Side-chain recognition between a minibinder and a MIP18 family-like protein

A lone cysteine, set in a loop between a glycine and a proline, marked the site on the target, a bacterial MIP18 family-like domain-containing protein. The binder was a helical miniprotein of 68 residues. All structures and binding effects described here were computed, and experiments might show something different.

Target sequence: MSTIPTADTATATTAATESGPRPEEMVEALKDVFDPELGYNIVDLGLVYEVEINDDNALITMTLTTPGCPASDMIQGGVRQRLLDMDGIRNVDINLVWDPRWTAQAMSPEAKEYFGIRPDP

Starting binder: PRRFRRLYRRFKRKAAKVKGKPRFTERVERRGERWLEENEDDEEAEEEMVRRFRRLFEIFELIAEANQ

In the starting model, binder Pro22, Arg23 and Phe24 lay against target Tyr114, Phe115 and Gly116. Further along binder helix 2, Arg27 and Arg31 reached the target loop carrying Glu37 and Leu38. Binder helix 3 ran from target Cys69 and Pro70 across to target Ile117 and Arg118. Each variant was made from the best design so far and compared with it.

Variant 1. Asn67→Leu, at the end of helix 3, was predicted to be severely damaging. The asparagine had hydrogen-bonded to the backbone of target Gly116 and Arg118, and the variant could not be placed reliably on the target. Leucine is similar in size but has no amide, so the loss of side-chain hydrogen bonding was the likely cause.

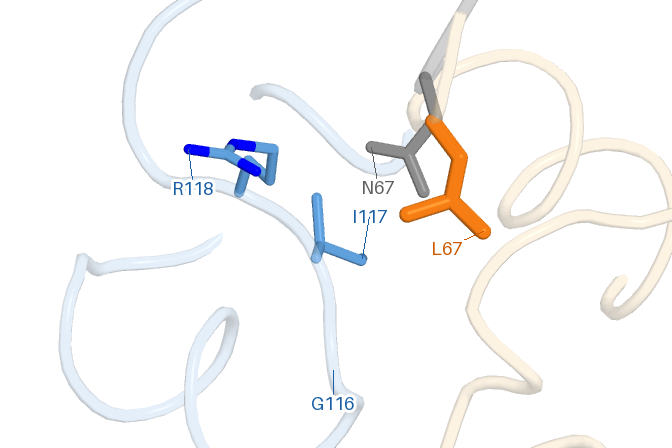
Asn67→Leu beside target Gly116, Ile117 and Arg118, with the old side chain gray, the new one orange and target residues blue. Throughout, dashed lines are the polar contacts of just the one model drawn; some don't hold up in repeat predictions, and the text doesn't count them.

Variant 2. Phe24→Tyr in helix 2, with Arg52→Lys and Leu62→Arg in helix 3, ranked far worse. Binder Phe24 had nestled among target Leu38, Tyr114 and Phe115, while the other two residues only grazed the surface. A hydroxyl may have suited that nonpolar patch poorly, but no dependable structure emerged, and the three effects could not be separated.

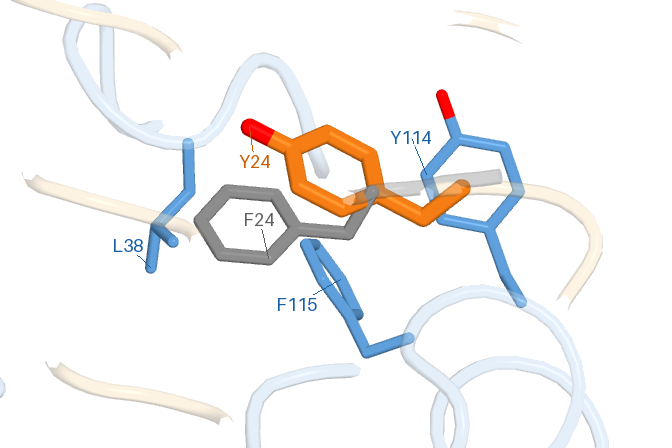
Phe24→Tyr with target Leu38, Tyr114 and Phe115.

Variant 3. For Pro22→Ala, Arg27→Lys and Ala66→Gly together, the predicted effect was negative. The loop proline had rested on target Phe115 and Gly116, and the arginine had hydrogen-bonded to the backbone of target Glu37. The new binding geometry was uncertain. Lysine's shorter reach could have contributed, as could a more flexible backbone at the other two positions.

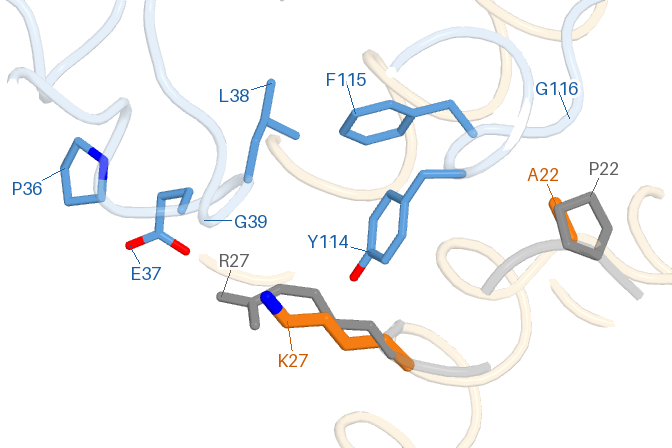
Pro22→Ala and Arg27→Lys near target Glu37, Leu38, Phe115 and Gly116.

Variant 4. Ile63→Met, in helix 3, was predicted to improve binding and was carried forward. Methionine kept isoleucine's contacts with target Phe115 and Ile117 and also reached target Met107. Its longer, unbranched chain probably extended further into this hydrophobic patch, although binder Phe24 lost its contact with target Leu38.

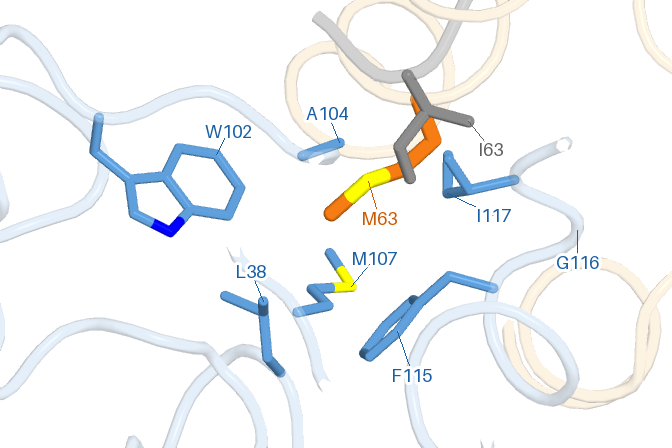
Ile63→Met among target Met107, Phe115 and Ile117.

Variant 5. Phe24→Gln with Leu62→Lys was predicted to impair binding greatly. The phenylalanine had lain against target Tyr114 and Phe115, whereas the leucine only brushed target Trp102. No convincing complex was obtained. Both replacements put polar groups by aromatic surfaces, and losing the ring was plausibly the costlier change.

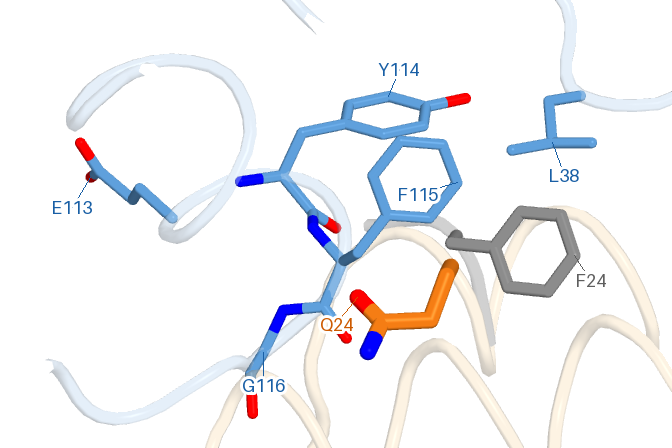
Phe24→Gln, overlaid on the earlier pose, near target Leu38, Tyr114 and Phe115.

Variant 6. Combining Arg27→Tyr and Asn67→Asp gave a design that ranked much worse. The arginine had hydrogen-bonded to the target backbone at Glu37 and Leu38, and the asparagine at Gly116 and Arg118. The variant's placement was unresolved. Aspartate cannot donate a hydrogen bond as an amide does, and tyrosine is a poor mimic of arginine, so both attachments may have suffered.

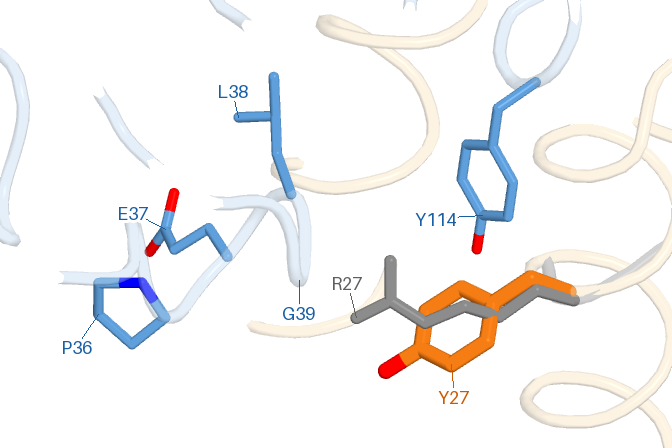
Arg27→Tyr, overlaid on the earlier pose, beside target Pro36 through Gly39.

Variant 7. Leu56→His and the reversion Met63→Ile, both in helix 3, had a strongly negative predicted effect. The leucine had lightly touched target Glu37, and the methionine had reached target Met107. The modelled complex was too uncertain to interpret. Undoing variant 4 presumably cost something, but isoleucine had been compatible with the starting interface, which cast suspicion on the histidine too.

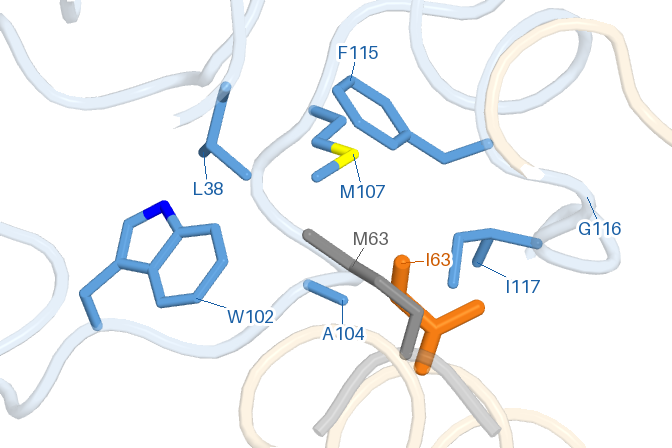
Met63→Ile with target Met107, Phe115 and Ile117.

Variant 8. The charge reversal Arg55→Glu, in helix 3, was predicted to be highly damaging. Arginine's salt bridge to target Glu37 disappeared, and the glutamate instead hydrogen-bonded to target Thr66 and leaned on target Gly68 and Pro70. Binder Arg23 and Phe24 also lost their backbone-to-backbone bonds with target Tyr114. Repulsion from the acidic target loop may have shifted the whole binder.

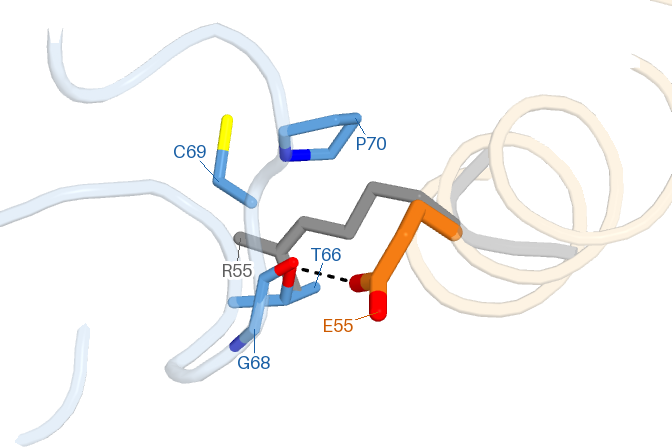
Arg55→Glu near target Thr66, Gly68, Cys69 and Pro70, with the old binder overlaid on the new pose.

Variant 9. With Arg27→Gln, Ile59→Ser and Asn67→Ile, the design ranked far worse. These replacements altered the side chains that bonded to the target backbone around Glu37 and Gly116, and shortened one that had covered target Leu38. No trustworthy arrangement was found. The nonpolar residue at binder position 67 echoed variant 1, though any of the three could have contributed.

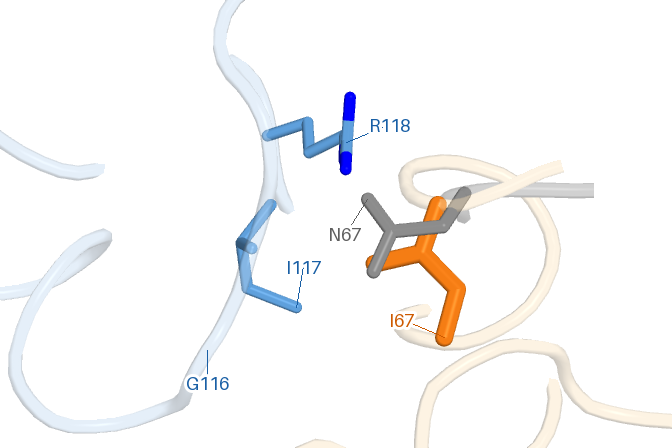
Asn67→Ile beside target Gly116, Ile117 and Arg118.

Variant 10. Arg55→Tyr and Ile59→His, a turn apart on helix 3, were predicted to be highly advantageous, and both were kept. Tyrosine gave up the salt bridge to target Glu37 but hydrogen-bonded to target Asp35 and Thr65, while fitting against target Glu37, Leu38, Cys69 and Pro70. Histidine preserved isoleucine's contact with target Leu38 and added a hydrogen bond to target Thr65. Elsewhere, binder Phe24 regained target Leu38, and binder Arg27 bonded to the backbone of target Pro36. Rings bearing polar groups seemed to suit these loops by offering packing and hydrogen bonding at once, although the gain belonged to the pair.

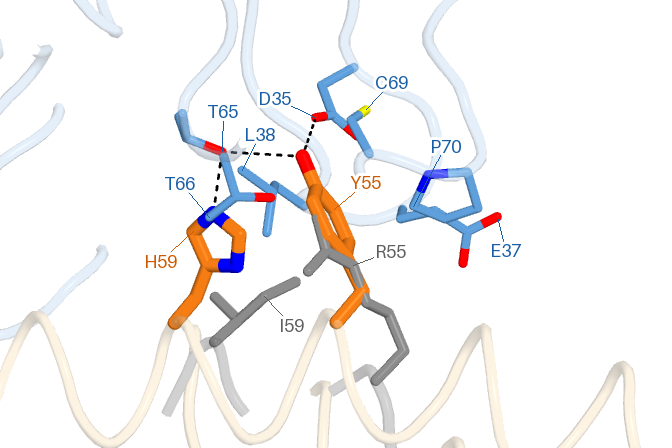
Arg55→Tyr and Ile59→His among target Asp35, Leu38, Thr65, Cys69 and Pro70.

Variant 11. Arg27→Leu, Glu58→Arg and Leu62→Glu were together predicted to impair binding sharply. Leucine could not reproduce arginine's hydrogen bonds to the backbone of target Pro36 and Glu37, and the binder's backbone pairing with target Tyr114 was lost. Binder position 58 still met target Thr66, and the new glutamate reached target Thr103. The contacts pointed toward binder position 27 without isolating it.

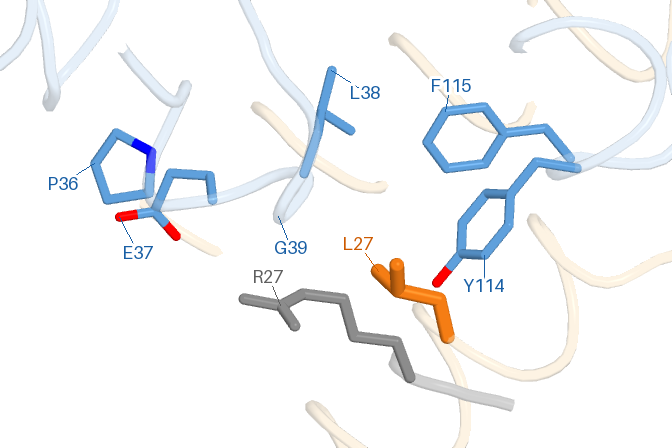
Arg27→Leu near target Pro36, Glu37, Leu38 and Phe115.

Variant 12. Arg31→Ile in helix 2, with Met63→Ile and Ala64→Leu in helix 3, ranked better and became the best design so far. The contacts did not explain this. Binder position 31 lost its salt bridge to target Glu37, position 63 lost target Met107, and position 64 had no lasting contact before or after. Both lost interactions were apparently dispensable in this combination.

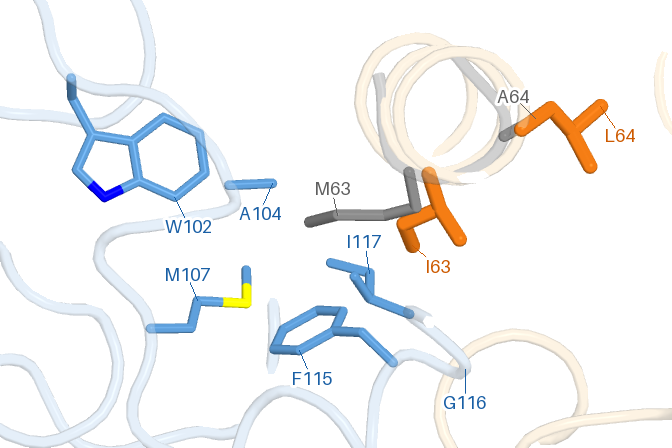
Met63→Ile and Ala64→Leu with target Met107, Phe115 and Ile117.

Variant 13. The predicted effect of Leu62→Gln, in helix 3, was negative. Leucine had by now settled against target Trp102 and Ala104, whereas glutamine only skimmed target Thr66 and Trp102. This single replacement suggested that the surface beside the tryptophan preferred a hydrophobic partner.

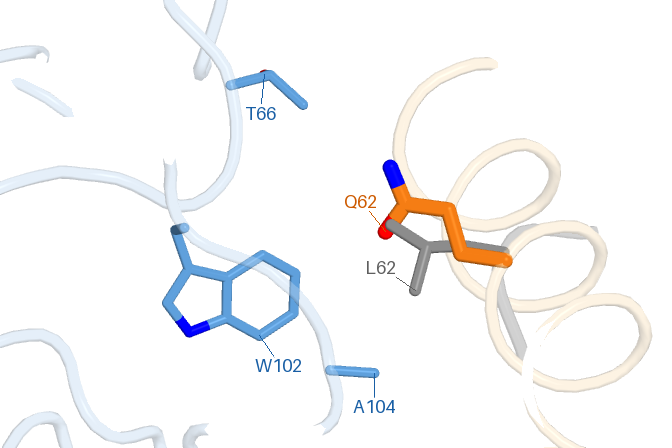
Leu62→Gln beside target Thr66, Trp102 and Ala104.

Variant 14. Phe24→Gln, Arg27→Lys and Ala66→Ser were predicted to be very damaging as a set. Of phenylalanine's target partners, Leu38, Tyr114 and Phe115, glutamine retained only the last. Lysine lay against target Tyr114, without arginine's bonds to the backbone of target Pro36 and Glu37. Serine gained a hydrogen bond to target Gln105, seemingly too little to offset the losses along binder helix 2.

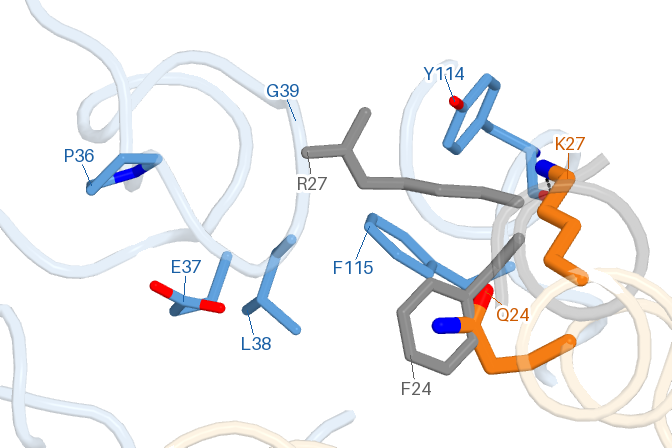
Arg27→Lys and Phe24→Gln with target Pro36, Glu37, Leu38, Tyr114 and Phe115.

Variant 15. Lys19→Arg, in the loop before helix 2, was predicted to be tolerated, ranking about the same, and was not adopted. Neither side chain made persistent contact with the target. Exchanging one positive residue for another outside the interface probably changed little.

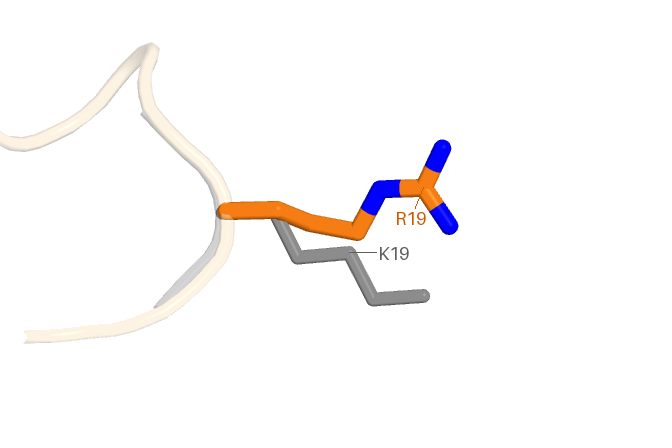
Lys19→Arg, with no target residue near enough to be drawn.

Variant 16. Pro22→Lys, in the same loop, ranked worse. Lysine touched target Phe115 and Gly116 just as proline had, so the contacts offered no explanation. Proline's rigid ring may have steadied the entry into binder helix 2, an idea also consistent with the alanine in variant 3.

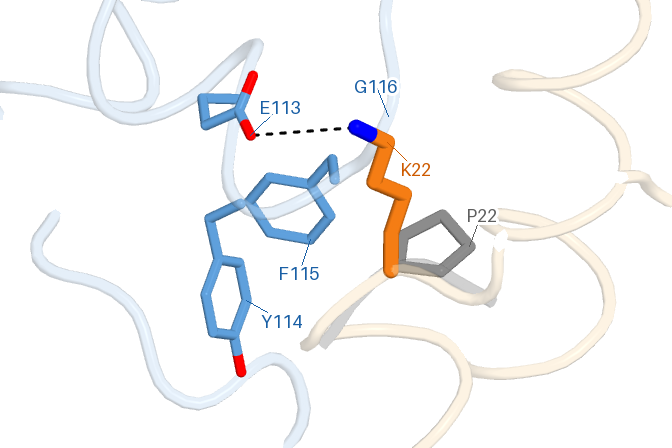
Pro22→Lys near target Glu113 through Gly116.

Variant 17. For Arg27→Phe, Leu56→Phe and Ile63→Lys, the predicted effect was large and negative. The variant had no reliable position on the target. Phenylalanine lacked arginine's donors for the backbone of target Pro36 and Glu37, and the second ring added bulk where leucine had met target Glu37. Lysine brought a charge to a position facing target Phe115 and Ile117. Each was a plausible liability.

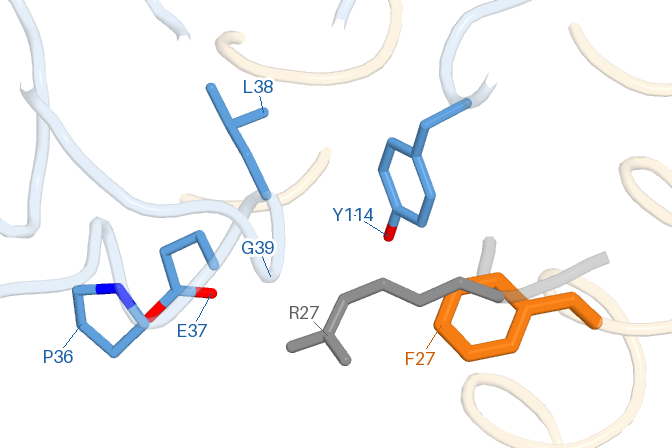
Arg27→Phe, overlaid on the earlier pose, beside target Pro36 through Gly39.

Variant 18. Tyr55→Glu was predicted to impair binding severely. The ring had spanned the target loops carrying Leu38 and Cys69 and hydrogen-bonded to target Asp35 and Thr65. With glutamate, no clear binding mode remained. As in variant 8, a negative charge was probably unwelcome near target Asp35 and Glu37.

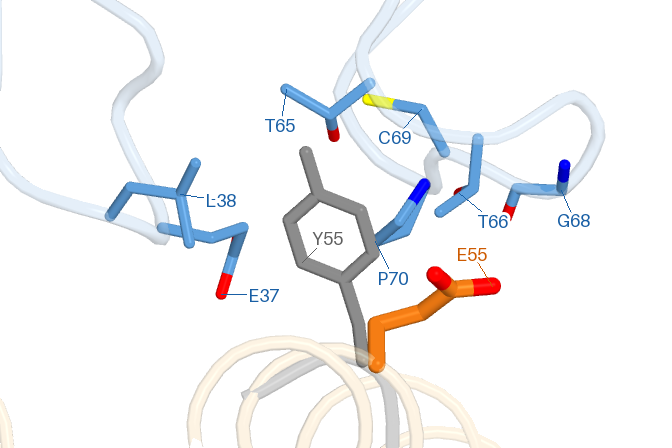
Tyr55→Glu, overlaid on the earlier pose, near target Glu37, Thr65, Cys69 and Pro70.

Variant 19. Tyr55→Ala ranked far worse. Trimming the side chain to a methyl group removed the ring and hydroxyl that had engaged target Asp35, Thr65 and their neighbours, and the complex could not be modelled with confidence. Since alanine added no charge, the result suggested that the tyrosine itself supported this interface.

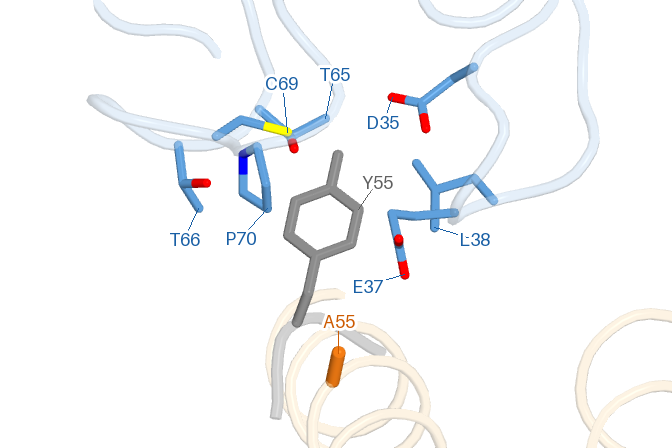
Tyr55→Ala among target Asp35, Leu38, Thr65, Cys69 and Pro70.

The best design overall was variant 12, which ranked far better than the start and had a confidently predicted interface. It carried Arg31→Ile, Arg55→Tyr, Ile59→His and Ala64→Leu, with position 63 back at its original isoleucine.

Final binder: PRRFRRLYRRFKRKAAKVKGKPRFTERVERIGERWLEENEDDEEAEEEMVRRFRYLFEHFELILEANQ

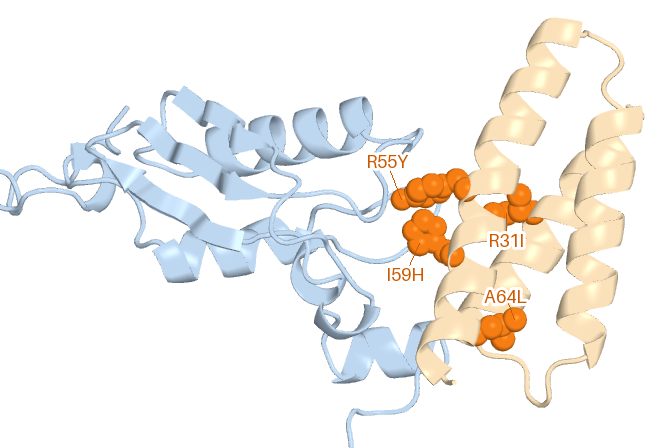
The final complex, with the target pale blue, the binder pale orange and side chains that differ from the start as orange spheres.

The predictions favored a binder that met this target's loops with both packing and hydrogen bonds. The clearest case was binder Tyr55, a ring against target Leu38, Cys69 and Pro70 with a hydroxyl for target Asp35 and Thr65. Binder His59 supplied similar chemistry alongside it, though it was never tested alone. Exposed target backbone appeared to call for donors: binder Asn67 for target Gly116 and Arg118, and binder Arg27 for target Pro36 and Glu37.

The target's nonpolar surface was best matched by binder Phe24 and isoleucine or methionine at position 63, both against target Phe115, and by binder Leu62 against target Trp102. Proline was preferred at binder position 22. Every variant that replaced binder Phe24 or Arg27 ranked worse, although always with other replacements present. Single replacements gave the firmest guidance on what to avoid: the predictions strongly disfavored glutamate or alanine at binder position 55 and leucine at 67, and less severely glutamine at 62 and lysine at 22.